Binder design against a bacterial CAP domain-containing protein

The target, a CAP domain-containing protein from bacteria: MNQERAKRGCRAVTSDARLTQAAQGHSADMARRGFFDHTNPDGKSPGDRITATGYRWSTYGENIAKGQPTPASVMKAWMNSPGHRANILNCKFAEIGIGVVKSGGPYWTQVFGTAR

The starting nanobody (VHH), numbered sequentially along its chain: QVQLVESGGGSVQAGGSLRLSCAASGRTFSTLDMAWFRQAPGKERENVAVISASGGSTYYAESVKGRFTISRDNAKNTVYLQMNSLKPEDTAVYYCAAHKDSSAFTRFEDGYNYWGQGTQVTVSS

Predicted structure:
């Protein structure tokens, strides 16, 4: 991922514990409640989840996936999708969190952020 | 293919309101993430608002937050932008955009495959 960002002239994203908490929680929720959406059954958006961790975002993006068995396969699928690729290659993002739950999926969530 | 047609643009005095509409033709409207972008003369096109396919997740640019509301009516295959408290800085061509992959939530224009022709909004002081 950071290799592709470097080709575009973007800084590398670094892991953030709060974004990881949001991403992991969402993957677990999708597995537990059997849904696949950015909006959870309680009506909460990706921005709501990130805010709940205490991460004060100025902007964010979220990619989700279901069924890909490995990190390489999910990254390949995301890079072949304009919407997912737009998040991955956006130079405004500084931080990332990733969550995976294998039960019922695997369910993948990738959350990008730029702090205030 | 998805076709998008904007309407509702026009001229208004500062402090006024306008409601833009974007009618989509195609069988998969309910699976489309929708967004509004705008481009002022001499500036790059910028995201104004995003609404997820389900309608449950929205995003607003800071410059319009609290003044603009994006909404969708899946029965009418239409997305709306309600623009209140308009300022001269809001003068731009407004574009409706869409992409089919609802598993990506993005505000960035290179993620959008389908674009309307644009509608002019002019706010005079």
């Amino acid at each position: 991922m950071n290799q592709e960002r470097a080709k575009r002239g973007c800084r590398a994203v670094t892991s953030d514990a709060r974004l990881t908490q949001a991403a992991q929680g969402h993957s677990a929720d999708m597995a537990r409640r059997g849904f696949f959406d950015h909006t959870n059954p309680d009506g909460k958006s990706p921005g709501d989840r990130i805010t709940a961790t205490g991460y004060r975002w100025s902007t964010y993006g979220e990619n989700i996936a279901k069924g890909q068995p490995t990190p390489a396969s999910v990254m390949k699928a995301w890079m072949n999708s304009p919407g997912h690729r737009a998040n991955i290659l956006n130079c405004k993002f500084a931080e990332i969190g990733i969550g995976v739950v294998k039960s019922g999926g695997p369910y993948w969530t990738q959350v990008f952020g730029t702090a205030r | 293919q998805v076709q998008l047609v904007e309407s509702g643009g026009g001229s208004v005095q500062a402090g006024g309101s306008l409601r833009l509409s974007c009618a989509a033709s195609g069988r998969t409207f309910s699976t489309l993430d929708m967004a509004w972008f705008r481009q002022a003369p001499g500036k790059e096109r910028e995201n104004v608002a995003v609404i997820s396919a389900s309608g449950g997740s929205t995003y607003y640019a800071e410059s319009v937050k609290g003044r603009f509301t994006i909404s969708r009516d899946n029965a009418k295959n239409t997305v709306y932008l309600q623009m209140n408290s308009l300022k001269p800085e809001d003068t731009a061509v407004y574009y409706c955009a869409a992409h089919k992959d609802s598993s990506a939530f993005t505000r960035f224009e290179d993620g959008y495959n389908y674009w309307g022709q644009g509608t002019q909004v002019t706010v005079s002081s």

Every structure and binding effect described here is computed, and none has been measured.

How does T58F, in the binder's CDR2, affect affinity for the target?

Result: Predicted affinity is about the same. T58 only grazes target Y60, and F58 makes a backbone hydrogen bond to that residue, with no evident use for its ring. The starting design remains the baseline, the best design so far and the one on which the next change is made.

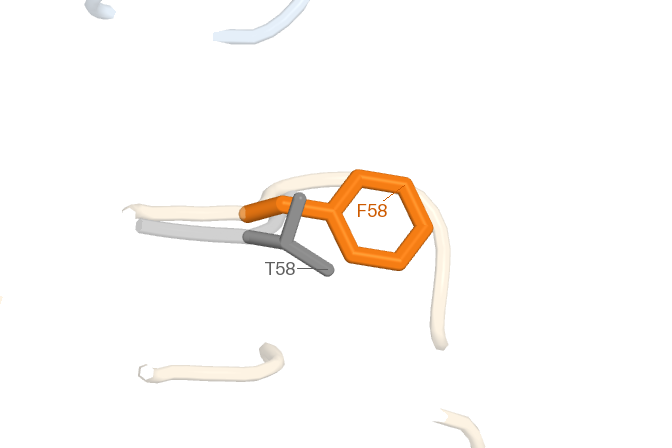
T58F, with the old side chain gray and the new one orange; target residues, blue in other close-ups, are too distant to be drawn. These views use one predicted model apiece and draw its polar contacts as dashes; some don't hold up in repeat predictions, and the text doesn't count them.

Which binds the target more strongly, the baseline or a design with G111Y in CDR3?

Result: The baseline is predicted to bind far more strongly. G111 lightly touches target P82, G83 and A86, all in a helix, and with tyrosine there is no reliable model of the complex. A large ring probably cannot fit so close to the helix.

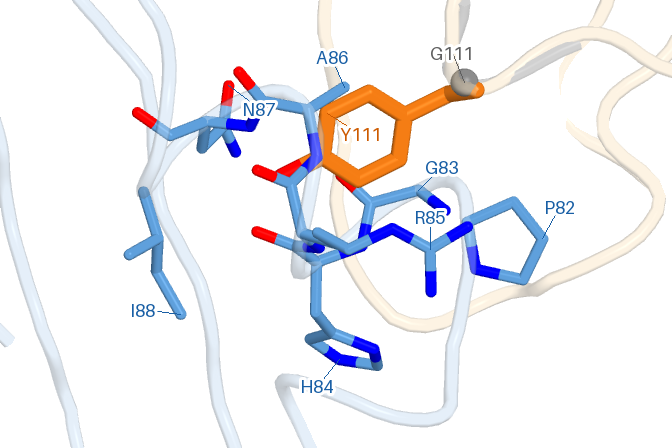
G111Y laid onto the baseline's pose, beside target residues P82 through I88.

How does D110W, in CDR3, rate as a change to binding?

Result: Very harmful, according to the prediction. D110 forms a salt bridge with target R8 and rests against target A86, while the tryptophan design has no dependable placement. Loss of the charge pair, the added bulk or both could be responsible.

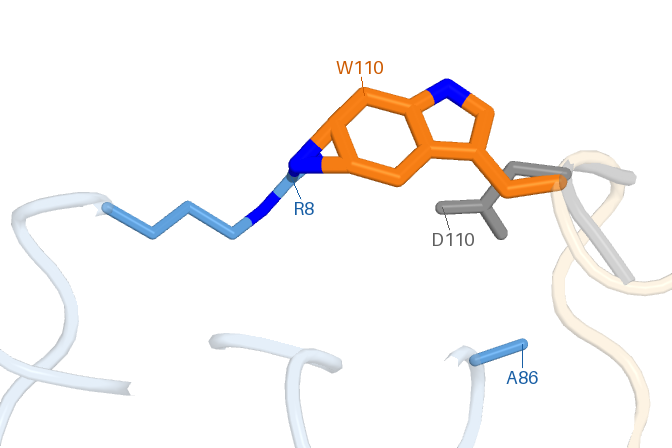
D110W with target R8 and A86.

Would S103G, in CDR3, compromise the binder's hold on the target?

Result: Unlikely; the hold is predicted to tighten, and S103G joins the baseline. Glycine gives up serine's packing against target F36 and I64 and its side-chain hydrogen bond to target H84, but keeps the backbone hydrogen bonds to target H38, I64 and H84. Elsewhere, new hydrogen bonds link binder S54 to target D37, and binder Y59 and D101 to the backbones of target Y60 and G83, respectively. Removing the side chain may let the binder seat better.

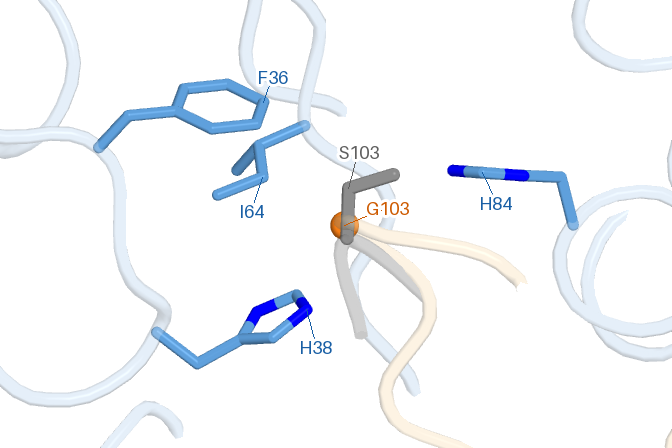
S103G among target F36, H38, I64 and H84.

What effect does G56S/A104Q, spanning CDR2 and CDR3, have on affinity?

Result: Predicted affinity falls sharply. In the baseline, G56 brushes target T39 and G43, while A104 lies against target G83 and H84 and makes a backbone hydrogen bond to target H38. The new design cannot be placed with confidence. Crowding is plausible at either site, but the two effects cannot be separated.

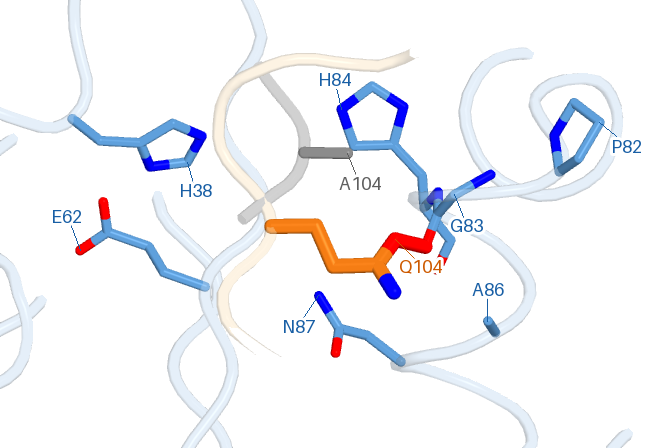
A104Q with nearby target residues, including H38, E62, G83 and H84.

How does G111A rank against the baseline?

Result: The new design is predicted to bind more strongly, and G111A is carried forward. Alanine keeps glycine's light contact with target P82, G83 and A86, while binder F108 loses its packing against target F93. These contacts do not explain the gain. A methyl group may steady the loop while fitting where tyrosine apparently cannot.

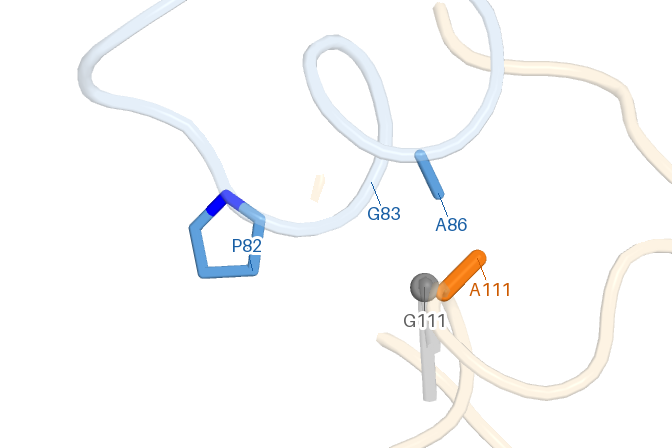
G111A beside target P82, G83 and A86.

Is T106V, in CDR3, beneficial, harmful or neutral for binding?

Result: It is expected to be very harmful. T106 both hydrogen-bonds to target N87 and rests against it, and the valine design yields no trustworthy complex. Valine is nearly the same size but has a methyl in place of the hydroxyl, which suggests that the polar contact matters.

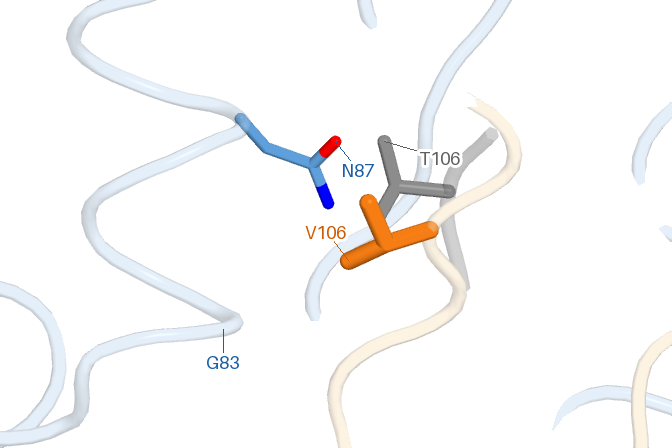
T106V with target G83 and N87.

Is S57D, in CDR2, likely to loosen the binder's hold?

Result: Yes, the modelled hold is much weaker. S57 hydrogen-bonds to target T39 through both backbone and side chain and sits against target S45. With aspartate, the binding arrangement becomes uncertain. A longer, charged group probably suits this close polar contact less well than a small hydroxyl.

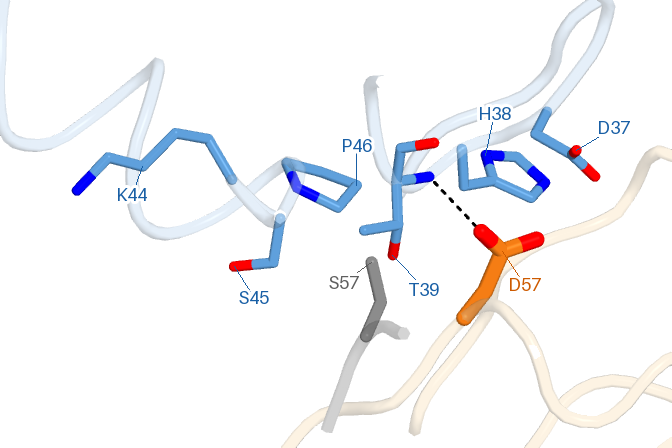
S57D near target residues including H38, T39, K44 and S45.

What does H99N/A104G, both in CDR3, do to affinity?

Result: Predicted affinity increases, and both changes enter the baseline. H99 has no persistent target contact, whereas N99 just reaches target G83. G104 trades alanine's packing against target G83 and H84, and its backbone hydrogen bond to target H38, for a backbone hydrogen bond to H84. The backbone bond at binder S102 switches the opposite way, from H84 to H38. The loop seems to settle differently, though neither change can be credited alone.

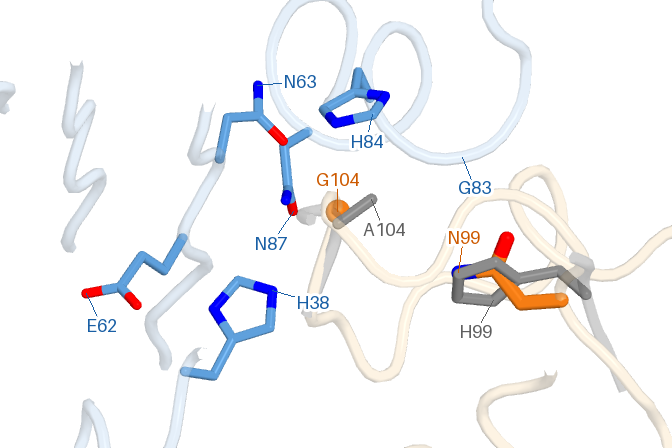
H99N/A104G with target residues including H38, G83, H84 and N87.

Which is the stronger binder, the N99D design or the baseline?

Result: The baseline, by a wide predicted margin. Both side chains only skim target G83, but with aspartate, binder D101 loses its packing against G83 and its hydrogen bond to that residue's backbone. The new negative charge may repel D101 and shift it out of position.

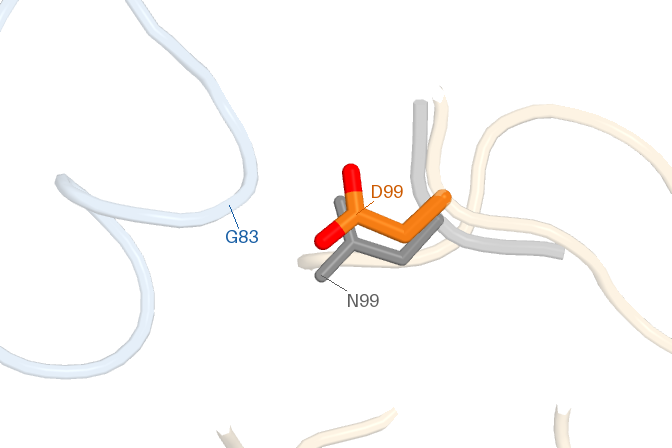
N99D beside target G83.

How should D33N, in CDR1, be rated for binding?

Result: Beneficial, as computed, and D33N is kept. Neither residue has a lasting contact with the target, and binder F105 loses a backbone hydrogen bond to target H38, so the contacts leave the gain unexplained. Removing the charge might act indirectly on the binder's own loops.

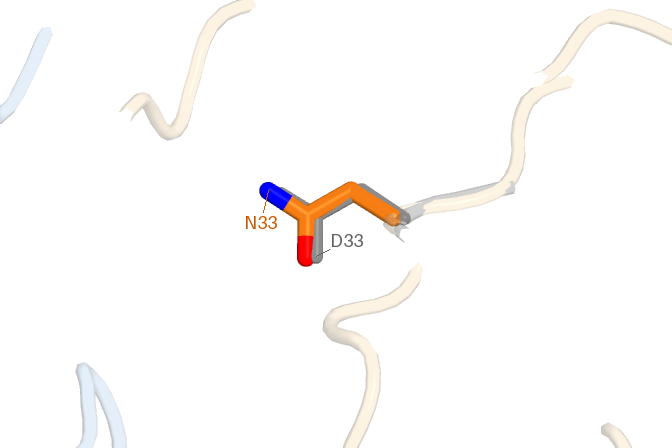
D33N, with no target residue near enough to be drawn.

Would G56N weaken the binder's grip on the target?

Result: Yes, the predicted grip is far weaker. Glycine lightly touches target T39 and G43, while asparagine presses against T39. That closer contact brings no benefit, perhaps because this part of CDR2 needs a backbone shape that glycine adopts most easily.

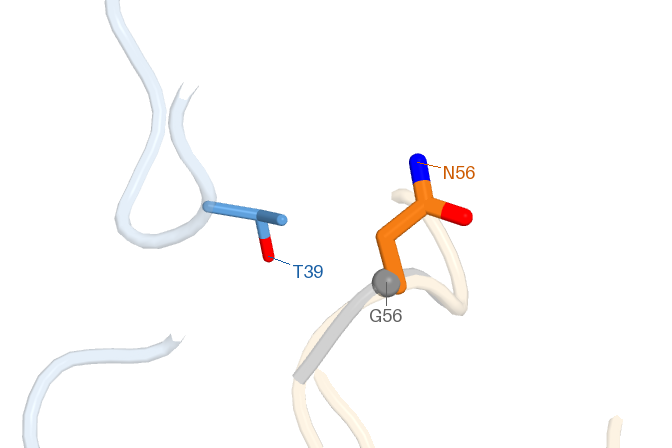
G56N beside target T39.

How does affinity respond to A111L?

Result: Computed affinity drops steeply. In the current baseline A111 rests against target G83, and with leucine no convincing bound arrangement emerges. Taken with the glycine and tyrosine designs, this suggests room beside the target helix for a methyl group and little more.

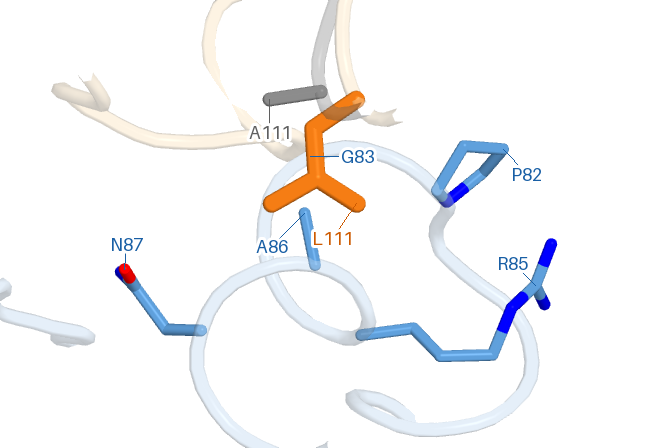
A111L laid onto the baseline's pose, with target P82, G83, R85, A86 and N87.

Where does T58S/N99R rank relative to the baseline?

Result: Far below it in predicted binding. T58 and N99 make only glancing contact with target Y60 and G83, respectively, yet the new design has no reliable placement. A long, charged arginine could disturb CDR3 near the helix, but a contribution from T58S cannot be excluded.

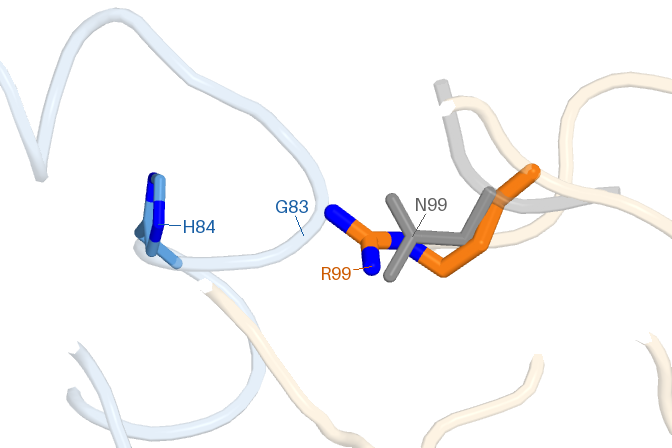
N99R with target G83 and H84.

Does G103A help binding, harm it or leave it alone?

Result: It is predicted to harm binding greatly. Alanine keeps the backbone hydrogen bonds to target H38, I64 and H84 and adds packing against target F36 and I64, while binder G104 gains a backbone hydrogen bond to H38. The contacts alone do not account for the loss. Since glycine also outranks serine here, the loop probably benefits from its backbone freedom or its closer approach.

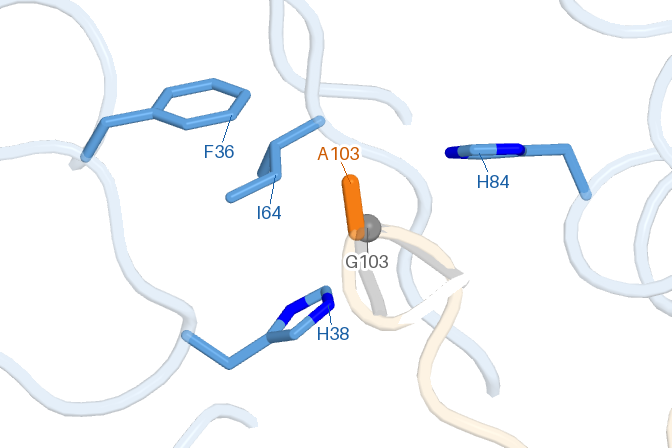
G103A among target F36, H38, I64 and H84.

Is G56D likely to compromise the hold on the target?

Result: Yes, a large loss is predicted. Like asparagine, aspartate replaces glycine's faint contacts with target T39 and G43 by packing against T39. Neutral and charged side chains both fare poorly, so losing glycine is a likelier cause than charge alone.

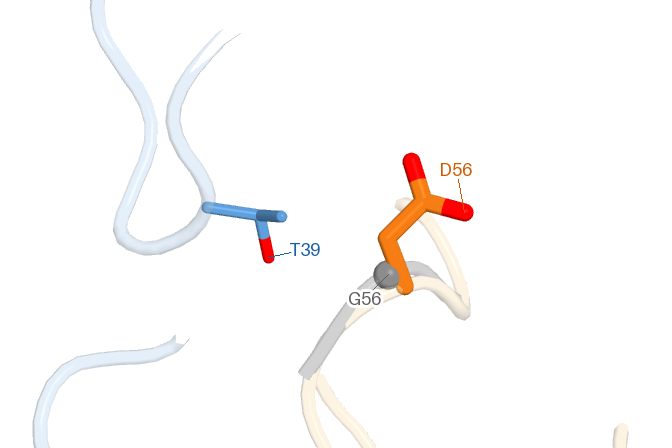
G56D beside target T39.

What is the effect of F105V, in CDR3, on affinity?

Result: Modelled affinity decreases greatly. F105 nestles against target H38, P46 and Y60, and its backbone hydrogen-bonds to target N87 and to the backbone of target E62. The valine design gives no dependable complex. Although also hydrophobic, valine is probably too short to span the surface that the ring covers.

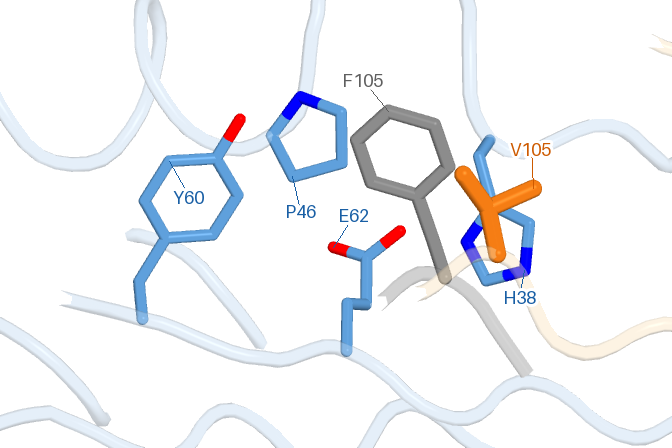
F105V among target H38, P46, Y60 and E62.

Which holds the target more tightly, the baseline or a design with S102T in CDR3?

Result: The baseline is expected to bind much more tightly. Threonine exchanges serine's backbone hydrogen bond to target H38 for one to target H84 and adds a hydrogen bond to target S81. Binder F108 gains contact with target F93, but binder D101, T106 and F108 lose their packing against target S81, N87 and A86, respectively. The branched side chain appears to shift the loop at its neighbors' expense.

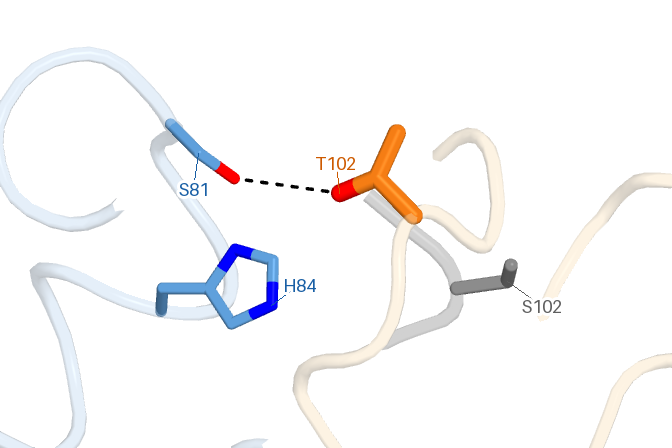
S102T with target S81 and H84.

The best design overall carries D33N/H99N/S103G/A104G/G111A and is predicted to bind far better than the starting nanobody. Its sequence: QVQLVESGGGSVQAGGSLRLSCAASGRTFSTLNMAWFRQAPGKERENVAVISASGGSTYYAESVKGRFTISRDNAKNTVYLQMNSLKPEDTAVYYCAANKDSGGFTRFEDAYNYWGQGTQVTVSS

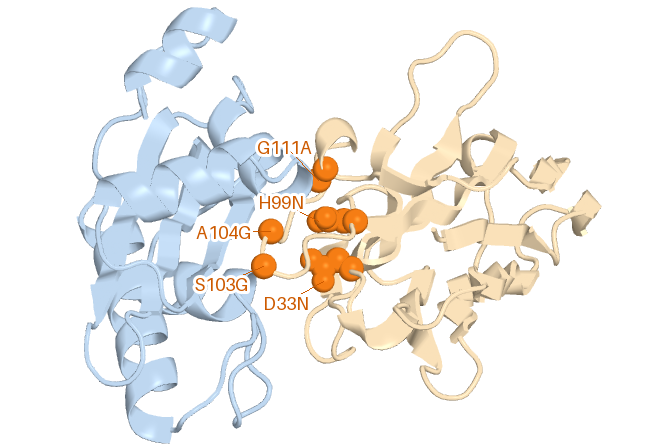
The whole final complex, with the target pale blue, the binder pale orange and the side chains that differ from the start as orange spheres.

Against this target, the predictions favor a CDR3 that brings its backbone close to target H38, the strand holding E62 and I64, and the helix holding G83, H84 and N87. In the confidently modelled final interface, binder S102, G103 and G104 bind there through backbone hydrogen bonds. Serine is preferred to threonine at 102, and glycine to serine or alanine at 103, even though those larger residues add some contacts. G104 is supported only in combination with N99.

Around that stretch, the favored binder has an aromatic ring at 105 for target H38, P46 and Y60, a hydroxyl at 106 for target N87, an acid at 110 for target R8, and a small alanine at 111 against target G83. Binder D101 engages target S81 and G83, and binder F108 lies against target A86 and N90, though neither position is varied. In CDR2, the predictions favor glycine at 56 and a small hydroxyl at 57 for target T39. Binder S54 and Y59, also unvaried, extend the interface, S54 to target D37 and Y59 to target W57, T59 and Y60. Away from direct contact, asparagine is preferred to aspartate at binder position 33.

The changes to avoid in the binder, on these predictions, are bulk at 111, side chains at 56 or 103, a negative charge at 57 or 99, and loss of the ring at 105, the hydroxyl at 106 or, probably, the salt bridge at 110.